The target is an ATPase, and the chain shown may be only one domain of it.

Target sequence: MKIINTLFILSIITGSYSLQAQVVEDTLLVKGVCKMCKERIETAAYIKGVKFASWNNETDELSIAYREDKTSREEIQESLLKAGHNVGDTKPTDEAYNSLPGCCRYDEVDKH

The binder is a minibinder of 88 residues whose second and third helices face the target.

Starting binder sequence: STYERVERLVGKVMEEGESLSRSELLEIRSDLKKIRATLDARDTRLFFRLRSAGPREASRIERQLAIVDAYLMMVNEGTRRIQSLLDQ

Folding the sequences together gives this model.
Amino acid sequence: MKIINTLFILSIITGSYSLQAQVVEDTLLVKGVCKMCKERIETAAYIKGVKFASWNNETDELSIAYREDKTSREEIQESLLKAGHNVGDTKPTDEAYNSLPGCCRYDEVDKH
Amino acid sequence: STYERVERLVGKVMEEGESLSRSELLEIRSDLKKIRATLDARDTRLFFRLRSAGPREASRIERQLAIVDAYLMMVNEGTRRIQSLLDQ
């Protein structure tokens, strides 16, 4: 009985040992106006663990790649919201939105 | 070294940023983007070496990763400061 239990424990540890953190690729919809917002959005997206962030000002698509053992989609989204940018269906606080420079206020200025 | 460049560029932004011209801020932002790419590549190489490392080697690699991560955080903070200054 004890030998069987030891073998099960070793098998579980070995199986867990084969698990590894991965780089996750994802796309977020992040509201912005122009190419100058691109640097602002990408800077906010580059938190610890993010390997790549590229925002397309024509489609509002932010392409990201991140280490899943260091961060998450939700933490990246929180950083973007704190910077004042809407992410998907989630709105920033009024304070965060009003912190945007005028050219980045997507509720007030059309894309260009 | 790359780390020494980060300390100089980020230090300049944090200590003198309000006196830097827009042109100087943009140049430093560009330099920090290039440095970030270099440090990300180093982090990725160390991360994959860690997967096959024995315990003693893993400990050494984890220390190297901690250093790279600290400098990546400095780059990100410097870049955020530059962006804040440019937003003014």
């Amino acid at each position: 009985m004890k030998i069987i239990n030891t073998l099960f424990i070793l098998s579980i540890i070995t199986g867990s040992y084969s698990l590894q953190a991965q780089v996750v690729e994802d796309t977020l919809l992040v509201k912005g106006v122009c190419k100058m917002c691109k640097e602002r959005i990408e800077t906010a997206a580059y938190i610890k663990g993010v390997k790549f962030a590229s925002w397309n000002n024509e489609t509002d698509e932010l392409s990201i790649a991140y280490r899943e053992d260091k961060t998450s989609r939700e933490e990246i989204q929180e950083s973007l919201l704190k910077a004042g940018h809407n992410v998907g269906d989630t709105k920033p606080t009024d304070e965060a939105y009003n912190s945007l420079p005028g050219c980045c206020r997507y509720d007030e200025v059309d894309k260009h | 070294s790359t780390y020494e460049r980060v300390e100089r560029l980020v230090g300049k932004v944090m200590e003198e940023g309000e006196s830097l011209s827009r042109s100087e801020l943009l140049e430093i932002r560009s330099d920090l983007k290039k440095i970030r790419a270099t440090l990300d590549a180093r982090d990725t190489r160390l991360f994959f070496r860690l997967r096959s490392a024995g315990p003693r080697e893993a400990s050494r690699i984890e220390r190297q990763l901690a250093i790279v991560d600290a400098y990546l955080m400095m780059v990100n903070e410097g870049t955020r400061r530059i962006q804040s200054l440019l937003d003014q």

The site combines a helix carrying the target's M36, E39, R40 and T43, the strand residues K51 and R67, and loops that include A21, Y46, I47, K48, V50, K70 and P101. It is rich in positive charge, with E39 as an acidic exception. In the starting model, the binder's D40 and D43 met the basic patch around K51, its F47 lay against A21 and R67, and its R29 and K33 sat near E39. On helix 3, the binder's D69 paired with K70, N76 and R80 reached the backbone of Y46, and D87 paired with R40.

Every structure here is a computed model, and the binding effects, however plausible, are predictions and not measurements. Each step was compared with the running best, which at first was the starting design.

## Step 1: position 40

For the D to N variant at position 40, the strength of binding was predicted to grow, and the edit was carried forward. This helix 2 residue sits over the target's K51. As aspartate it formed a salt bridge there, alongside a hydrogen bond from its own backbone. Asparagine gave up the salt bridge, kept the backbone bond and the packing, and added a side-chain hydrogen bond to the backbone of K51. The neutral amide probably suits this spot because it can still hydrogen-bond without carrying a charge.

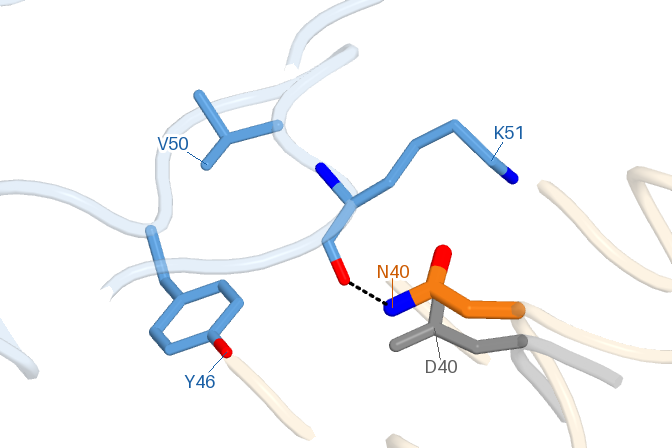
The edit D to N at position 40 beside the target's Y46, V50 and K51, with the old side chain in gray, the new one in orange and the target's residues in blue. The close-ups each come from a single predicted structure, whose polar contacts are dashed; the discussion ignores those that don't recur across predictions.

## Step 2: positions 43 and 80

Following D to A at position 43 and R to L at position 80, this binder was predicted to bind the target far more weakly, and the running best stood. The binder's D43 had formed salt bridges with the target's K51, R67 and K70, while its R80 packed on T43 and hydrogen-bonded to the backbone of T43 and Y46. The variant's placement could not be modelled dependably, so its new contacts are unknown. Alanine cannot pair with basic residues, nor leucine's side chain hydrogen-bond, but the two losses cannot be weighed separately.

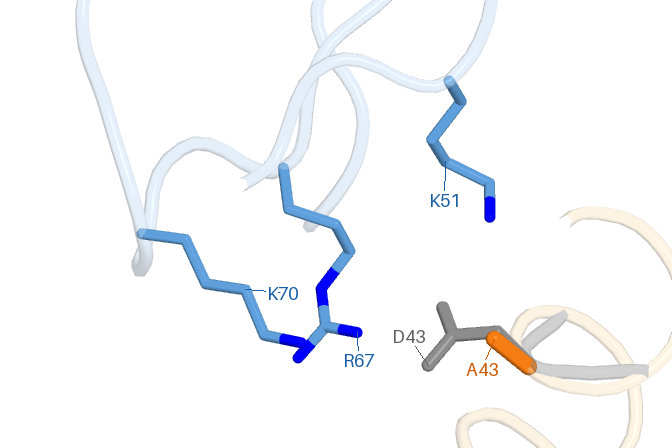
The edit D to A at position 43, with the variant laid onto the earlier design's pose, near the target's K51, R67 and K70.

## Step 3: positions 69 and 83

D to S at position 69 with Q to L at position 83 rendered the binder far less potent at binding the target, by prediction, and neither edit was kept. Both positions are on helix 3. The binder's D69 had paired with the target's K70, and its Q83 had lain against R40. Again the model gave no trustworthy placement for the variant. Serine removes a negative charge facing a lysine, which may have contributed, but the share belonging to leucine is unclear.

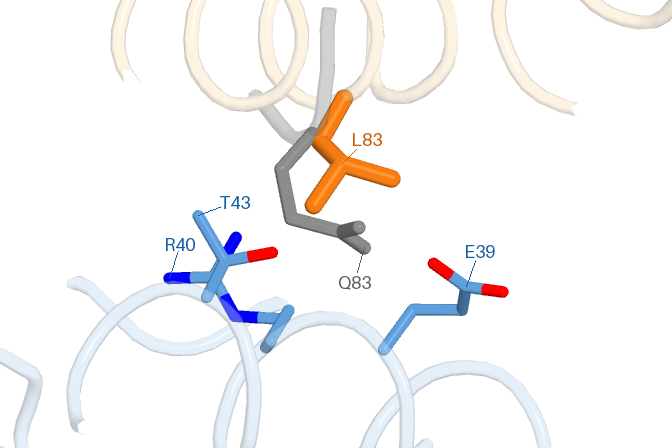
The edit Q to L at position 83 near the target's E39, R40 and T43.

## Step 4: position 79

For the T to L variant at position 79, the predicted strength of binding persisted, and the running best kept its threonine. The binder's T79, on helix 3, packed against the target's T43; leucine made only slight contact with it. The backbone hydrogen bond from the binder's N40 to K51 and the bond from its T44 to K51 also dropped out of the model. Extra greasy bulk evidently found little to hold here, though the contacts do not explain why the other losses cost nothing.

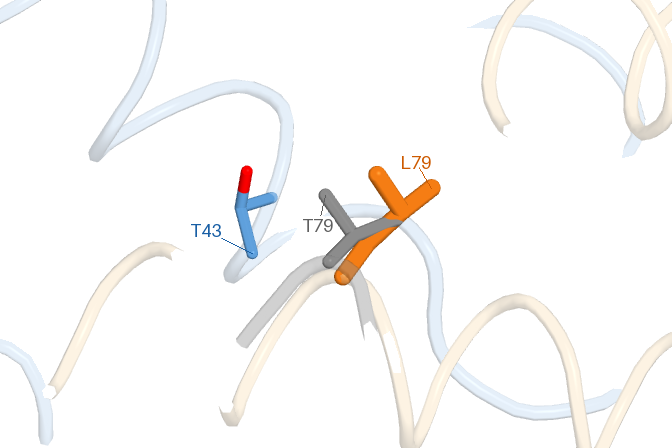
The edit T to L at position 79 beside the target's T43.

## Step 5: positions 2 and 76

Following T to I at position 2 and N to D at position 76, this binder was predicted to bind the target about as strongly as before, so the running best was unchanged. Position 2, on helix 1, had no steady target contact with either residue. On helix 3, the binder's N76 hydrogen-bonded to the backbone of the target's Y46 and packed on its ring; aspartate kept only the packing. The whole pose shifted somewhat, so the even result cannot be traced to one contact.

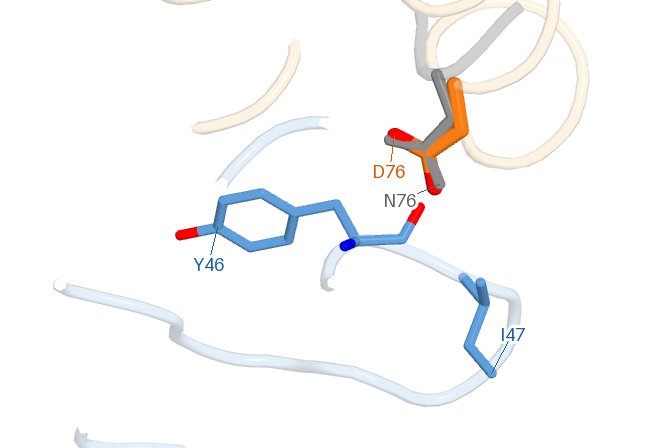
The edit N to D at position 76 near the target's Y46 and I47.

## Step 6: positions 47 and 73

F to E at position 47 and M to Q at position 73 rendered the binder more potent at binding the target, in the prediction, and both were carried forward. The binder's F47, on helix 2, had packed on the target's Q22 and R67; glutamate formed a salt bridge with R67 instead. On helix 3, M73 had packed on the target's K48, which glutamine only grazed. Opposite charges at position 47 offer a likely reason, but the pair was tested together.

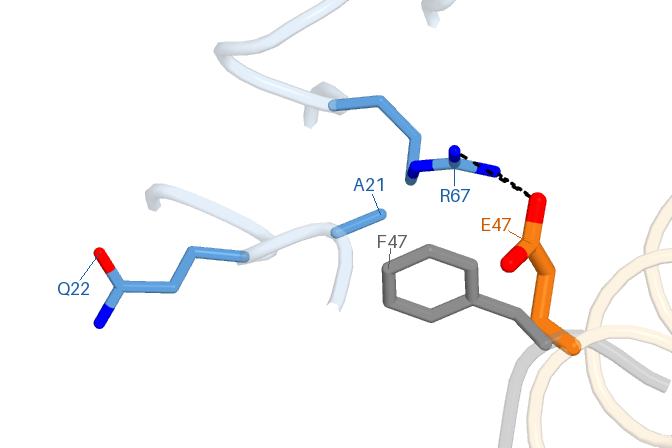
The edit F to E at position 47 near the target's A21, Q22 and R67.

## Step 7: positions 22 and 76

For the variant with R to I at position 22 and N to M at position 76, the strength of binding was predicted to shrink greatly, and the edits were dropped. The binder's R22, on helix 2, had only a loose contact with the target's M36, and isoleucine had none. Methionine at 76 lost the hydrogen bond to the backbone of Y46 and made just light contact with Y46, I47, K48 and V50. Its nonpolar side chain cannot replace that bond, a plausible part of the drop.

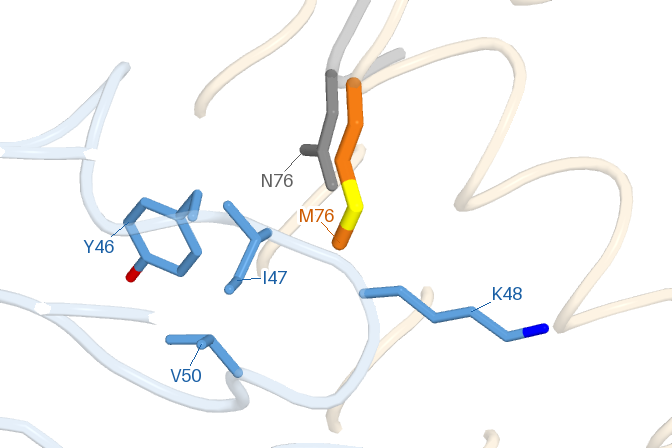
The edit N to M at position 76 near the target's Y46, I47, K48 and V50.

## Step 8: position 40

Following N to Y at position 40, this binder was predicted to bind the target far more weakly, and asparagine stayed. The binder's N40 had made a backbone hydrogen bond to the target's K51 and packed on it. Tyrosine packed on K51 and F52 but lost that bond, and the pose shifted; the binder's T44 also lost its bond to K51, and its D87 its packing on P101. The larger side chain probably does not fit without disturbing its neighbors.

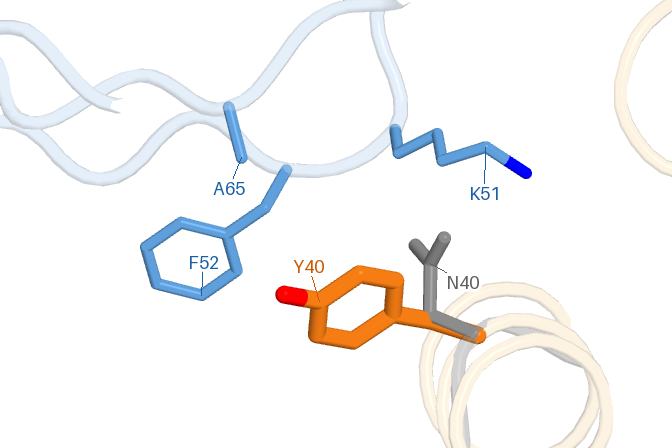
The edit N to Y at position 40, with the old binder laid onto the new pose, near the target's K51, F52 and A65.

## Step 9: positions 47 and 79

E to Y at position 47 with T to S at position 79 rendered the binder more potent at binding the target, as modelled, and both edits joined the running best. The binder's E47 had held the target's R67 by a salt bridge; tyrosine instead packed on A21 and R67. At 79, serine touched T43 only lightly where threonine had packed. An aromatic ring can cover both A21 and the arginine's side chain, which may explain the gain, though the serine was never tested alone.

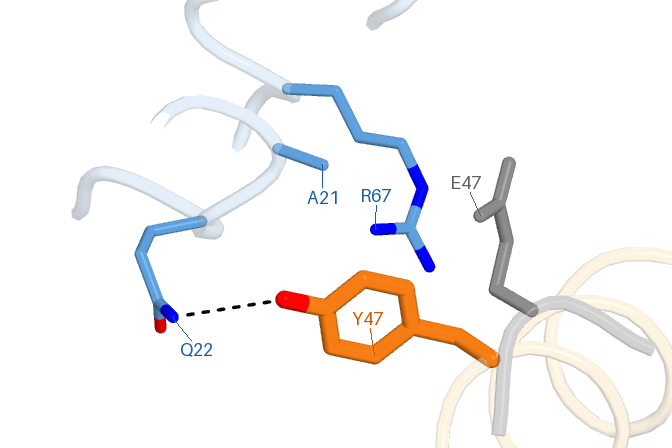
The edit E to Y at position 47 near the target's A21, Q22 and R67.

## Step 10: position 22

For the R to Q variant at position 22, the strength of binding was predicted to persist, and the running best kept arginine. The binder's R22 had only a faint contact with the target's M36, and glutamine had no steady one. With so little contact to lose, a neutral result is unsurprising.

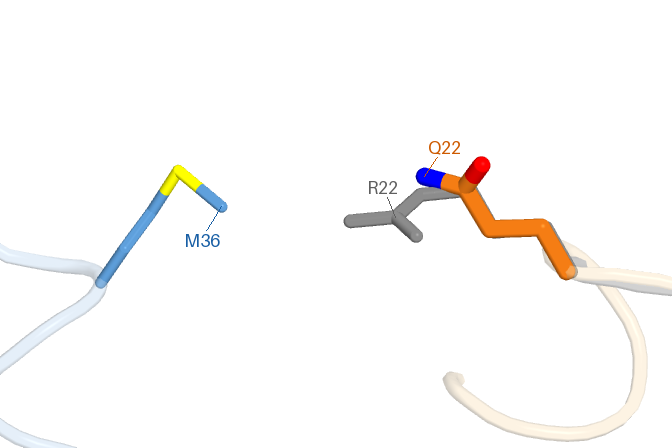
The edit R to Q at position 22 near the target's M36.

## Step 11: positions 29 and 87

Following R to A at position 29 and D to R at position 87, this binder was predicted to bind the target far more weakly, and the running best held. The binder's R29 had packed on the target's E39, a contact alanine lost. Its D87, on helix 3, had paired with R40 and packed on P101; arginine turned to S99 and P101 instead. Putting a positive charge where a negative one had met R40 is a likely liability, but the alanine may share the blame.

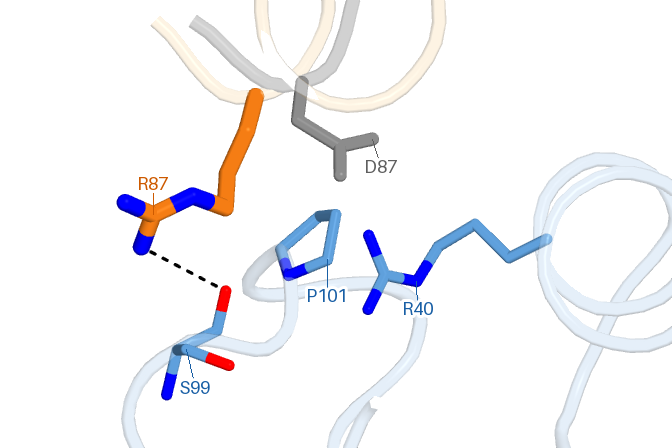
The edit D to R at position 87 near the target's R40, S99 and P101.

## Step 12: position 44

T to D at position 44 rendered the binder neither more nor less potent at binding the target, by prediction, and threonine stayed. The binder's T44 had hydrogen-bonded to the target's K51; aspartate formed salt bridges with K51 and R67. Meanwhile, the binder's D69 lost its salt bridge with K48. Gains and losses of charge pairing may have roughly balanced.

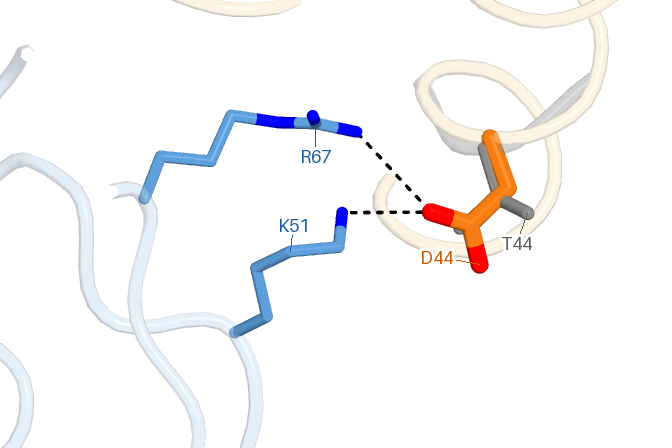
The edit T to D at position 44 near the target's K51 and R67.

## Step 13: positions 47 and 80

For the variant with Y to E at position 47 and R to H at position 80, the strength of binding was predicted to shrink, and neither edit was kept. Glutamate regained the salt bridge with the target's R67 but gave up tyrosine's packing on A21. Histidine at 80 still packed on T43 and hydrogen-bonded to the backbone of T43 and Y46. The lost aromatic packing is a reasonable suspect, though not an isolated one.

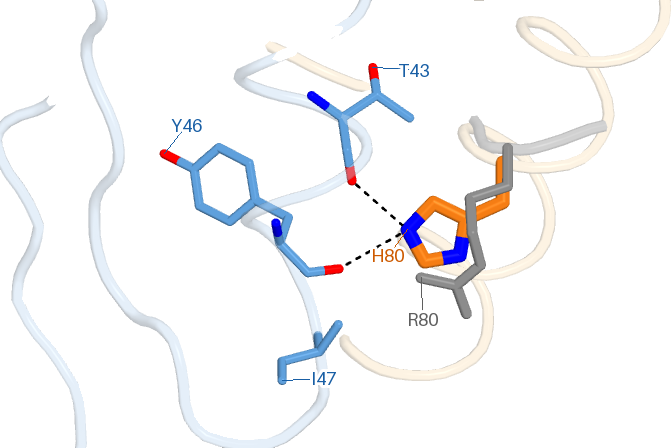
The edit R to H at position 80 near the target's T43, Y46 and I47.

## Step 14: positions 36 and 44

Following R to S at position 36 and T to D at position 44, this binder was predicted to bind the target far more weakly, so the running best remained. Aspartate at 44 again paired with the target's K51 and R67, and alone it had been neutral on this same background. That points to position 36, where the binder's R36 had packed on Y46 and serine made no steady contact. Serine is probably too short to cover that ring.

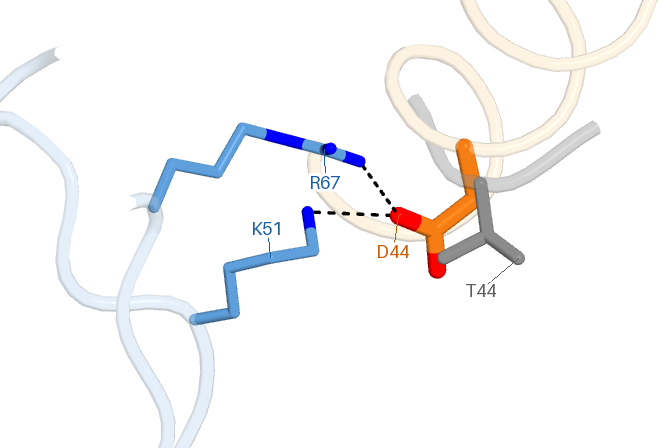
The edit T to D at position 44, made alongside R to S at position 36, near the target's K51 and R67.

## Step 15: positions 40 and 83

N to D at position 40 with Q to R at position 83 rendered the binder far less potent at binding the target, in the prediction, and both were set aside. Aspartate restored the salt bridge with the target's K51 but lost the side-chain bond to its backbone. Arginine at 83 still packed on R40, now with like charges close together. That repulsion may have hurt, and the return to aspartate may have too.

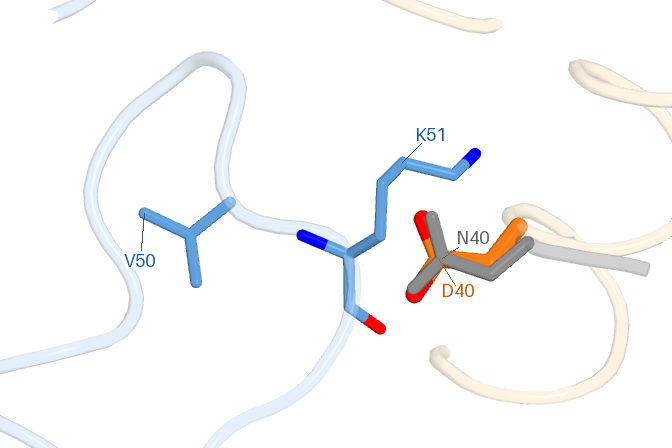
The edit N to D at position 40 near the target's V50 and K51.

## Step 16: positions 47 and 80

For the variant with Y to H at position 47 and R to A at position 80, the strength of binding was predicted to shrink greatly, and the running best stood. Tyrosine had covered the target's A21 and R67, while the binder's R80 had packed on T43 and bonded to the backbone of Y46. No reliable placement emerged for the variant. Alanine is too small to do arginine's work, but histidine's part is unresolved.

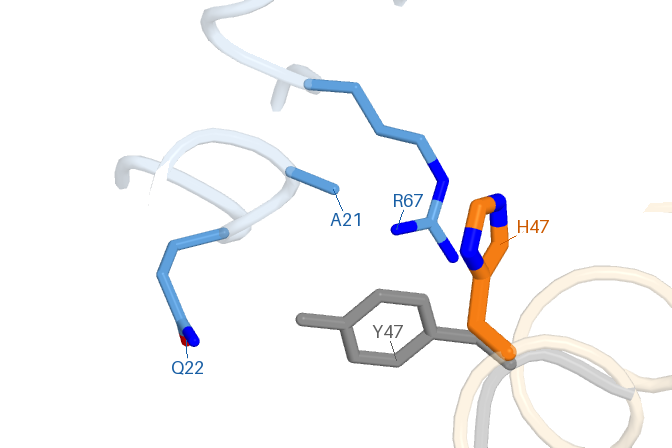
The edit Y to H at position 47, with the variant laid onto the earlier design's pose, near the target's A21, Q22 and R67.

## Step 17: positions 29 and 76

Following R to H at position 29 and N to Q at position 76, this binder was predicted to bind the target far more weakly, and neither edit was kept. Histidine only brushed the target's E39 and T43, where arginine had packed on E39. Glutamine still packed on Y46 but lost the hydrogen bond to its backbone, and the binder's R80 lost its own bond there. The weaker hold on Y46 may matter, but the edits cannot be separated.

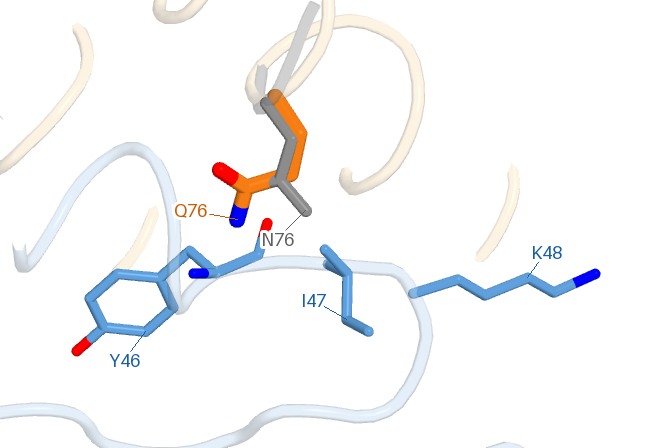
The edit N to Q at position 76 near the target's Y46, I47 and K48.

## The best design

The overall best was the design reached at step 9, carrying N40, Y47, Q73 and S79. It was predicted to bind far better than the starting design.

Final binder sequence: STYERVERLVGKVMEEGESLSRSELLEIRSDLKKIRATLNARDTRLYFRLRSAGPREASRIERQLAIVDAYLQMVNEGSRRIQSLLDQ

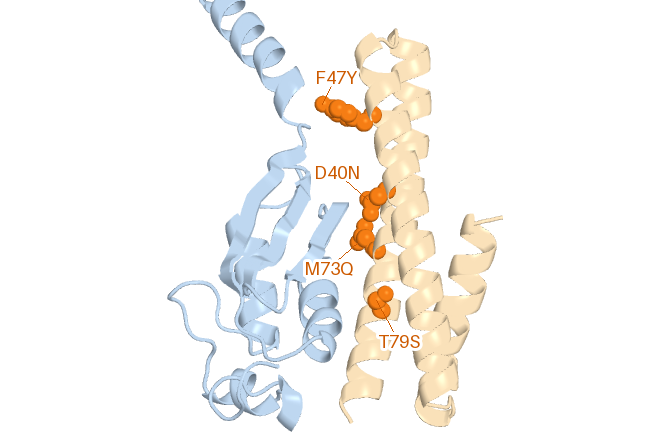
The whole final complex, with the target in pale blue, the binder in pale orange and the side chains that differ from the start as orange spheres.

## What this target wants from a binder

The predictions favor a binder whose helix 2 meets the target's K51 and R67 with a mix of polar, acidic and aromatic side chains. Position 40 has the clearest lesson: asparagine beat aspartate, and tyrosine was far worse. At 47, tyrosine is favored over glutamate, and glutamate over phenylalanine, although each comparison came with a second edit. An acid at 43 suits the basic patch, and 44 accepts either threonine or aspartate.

Arginine at 36, against the target's Y46, looks worth keeping. So does arginine at 29 near E39, though its replacements were never tried alone. On helix 3, acids at 69 and 87 face basic residues, while Q83 and R80 are best left in place; each of these rests on paired edits. At 76, asparagine is the safe choice: aspartate was tolerated, while methionine and glutamine appeared only in much weaker pairs. Positions 22 and 79 seem more forgiving, since glutamine at 22 and leucine at 79 changed little.

What to avoid is bulk at 40, added positive charge facing R40, and trimming the long side chain at 36.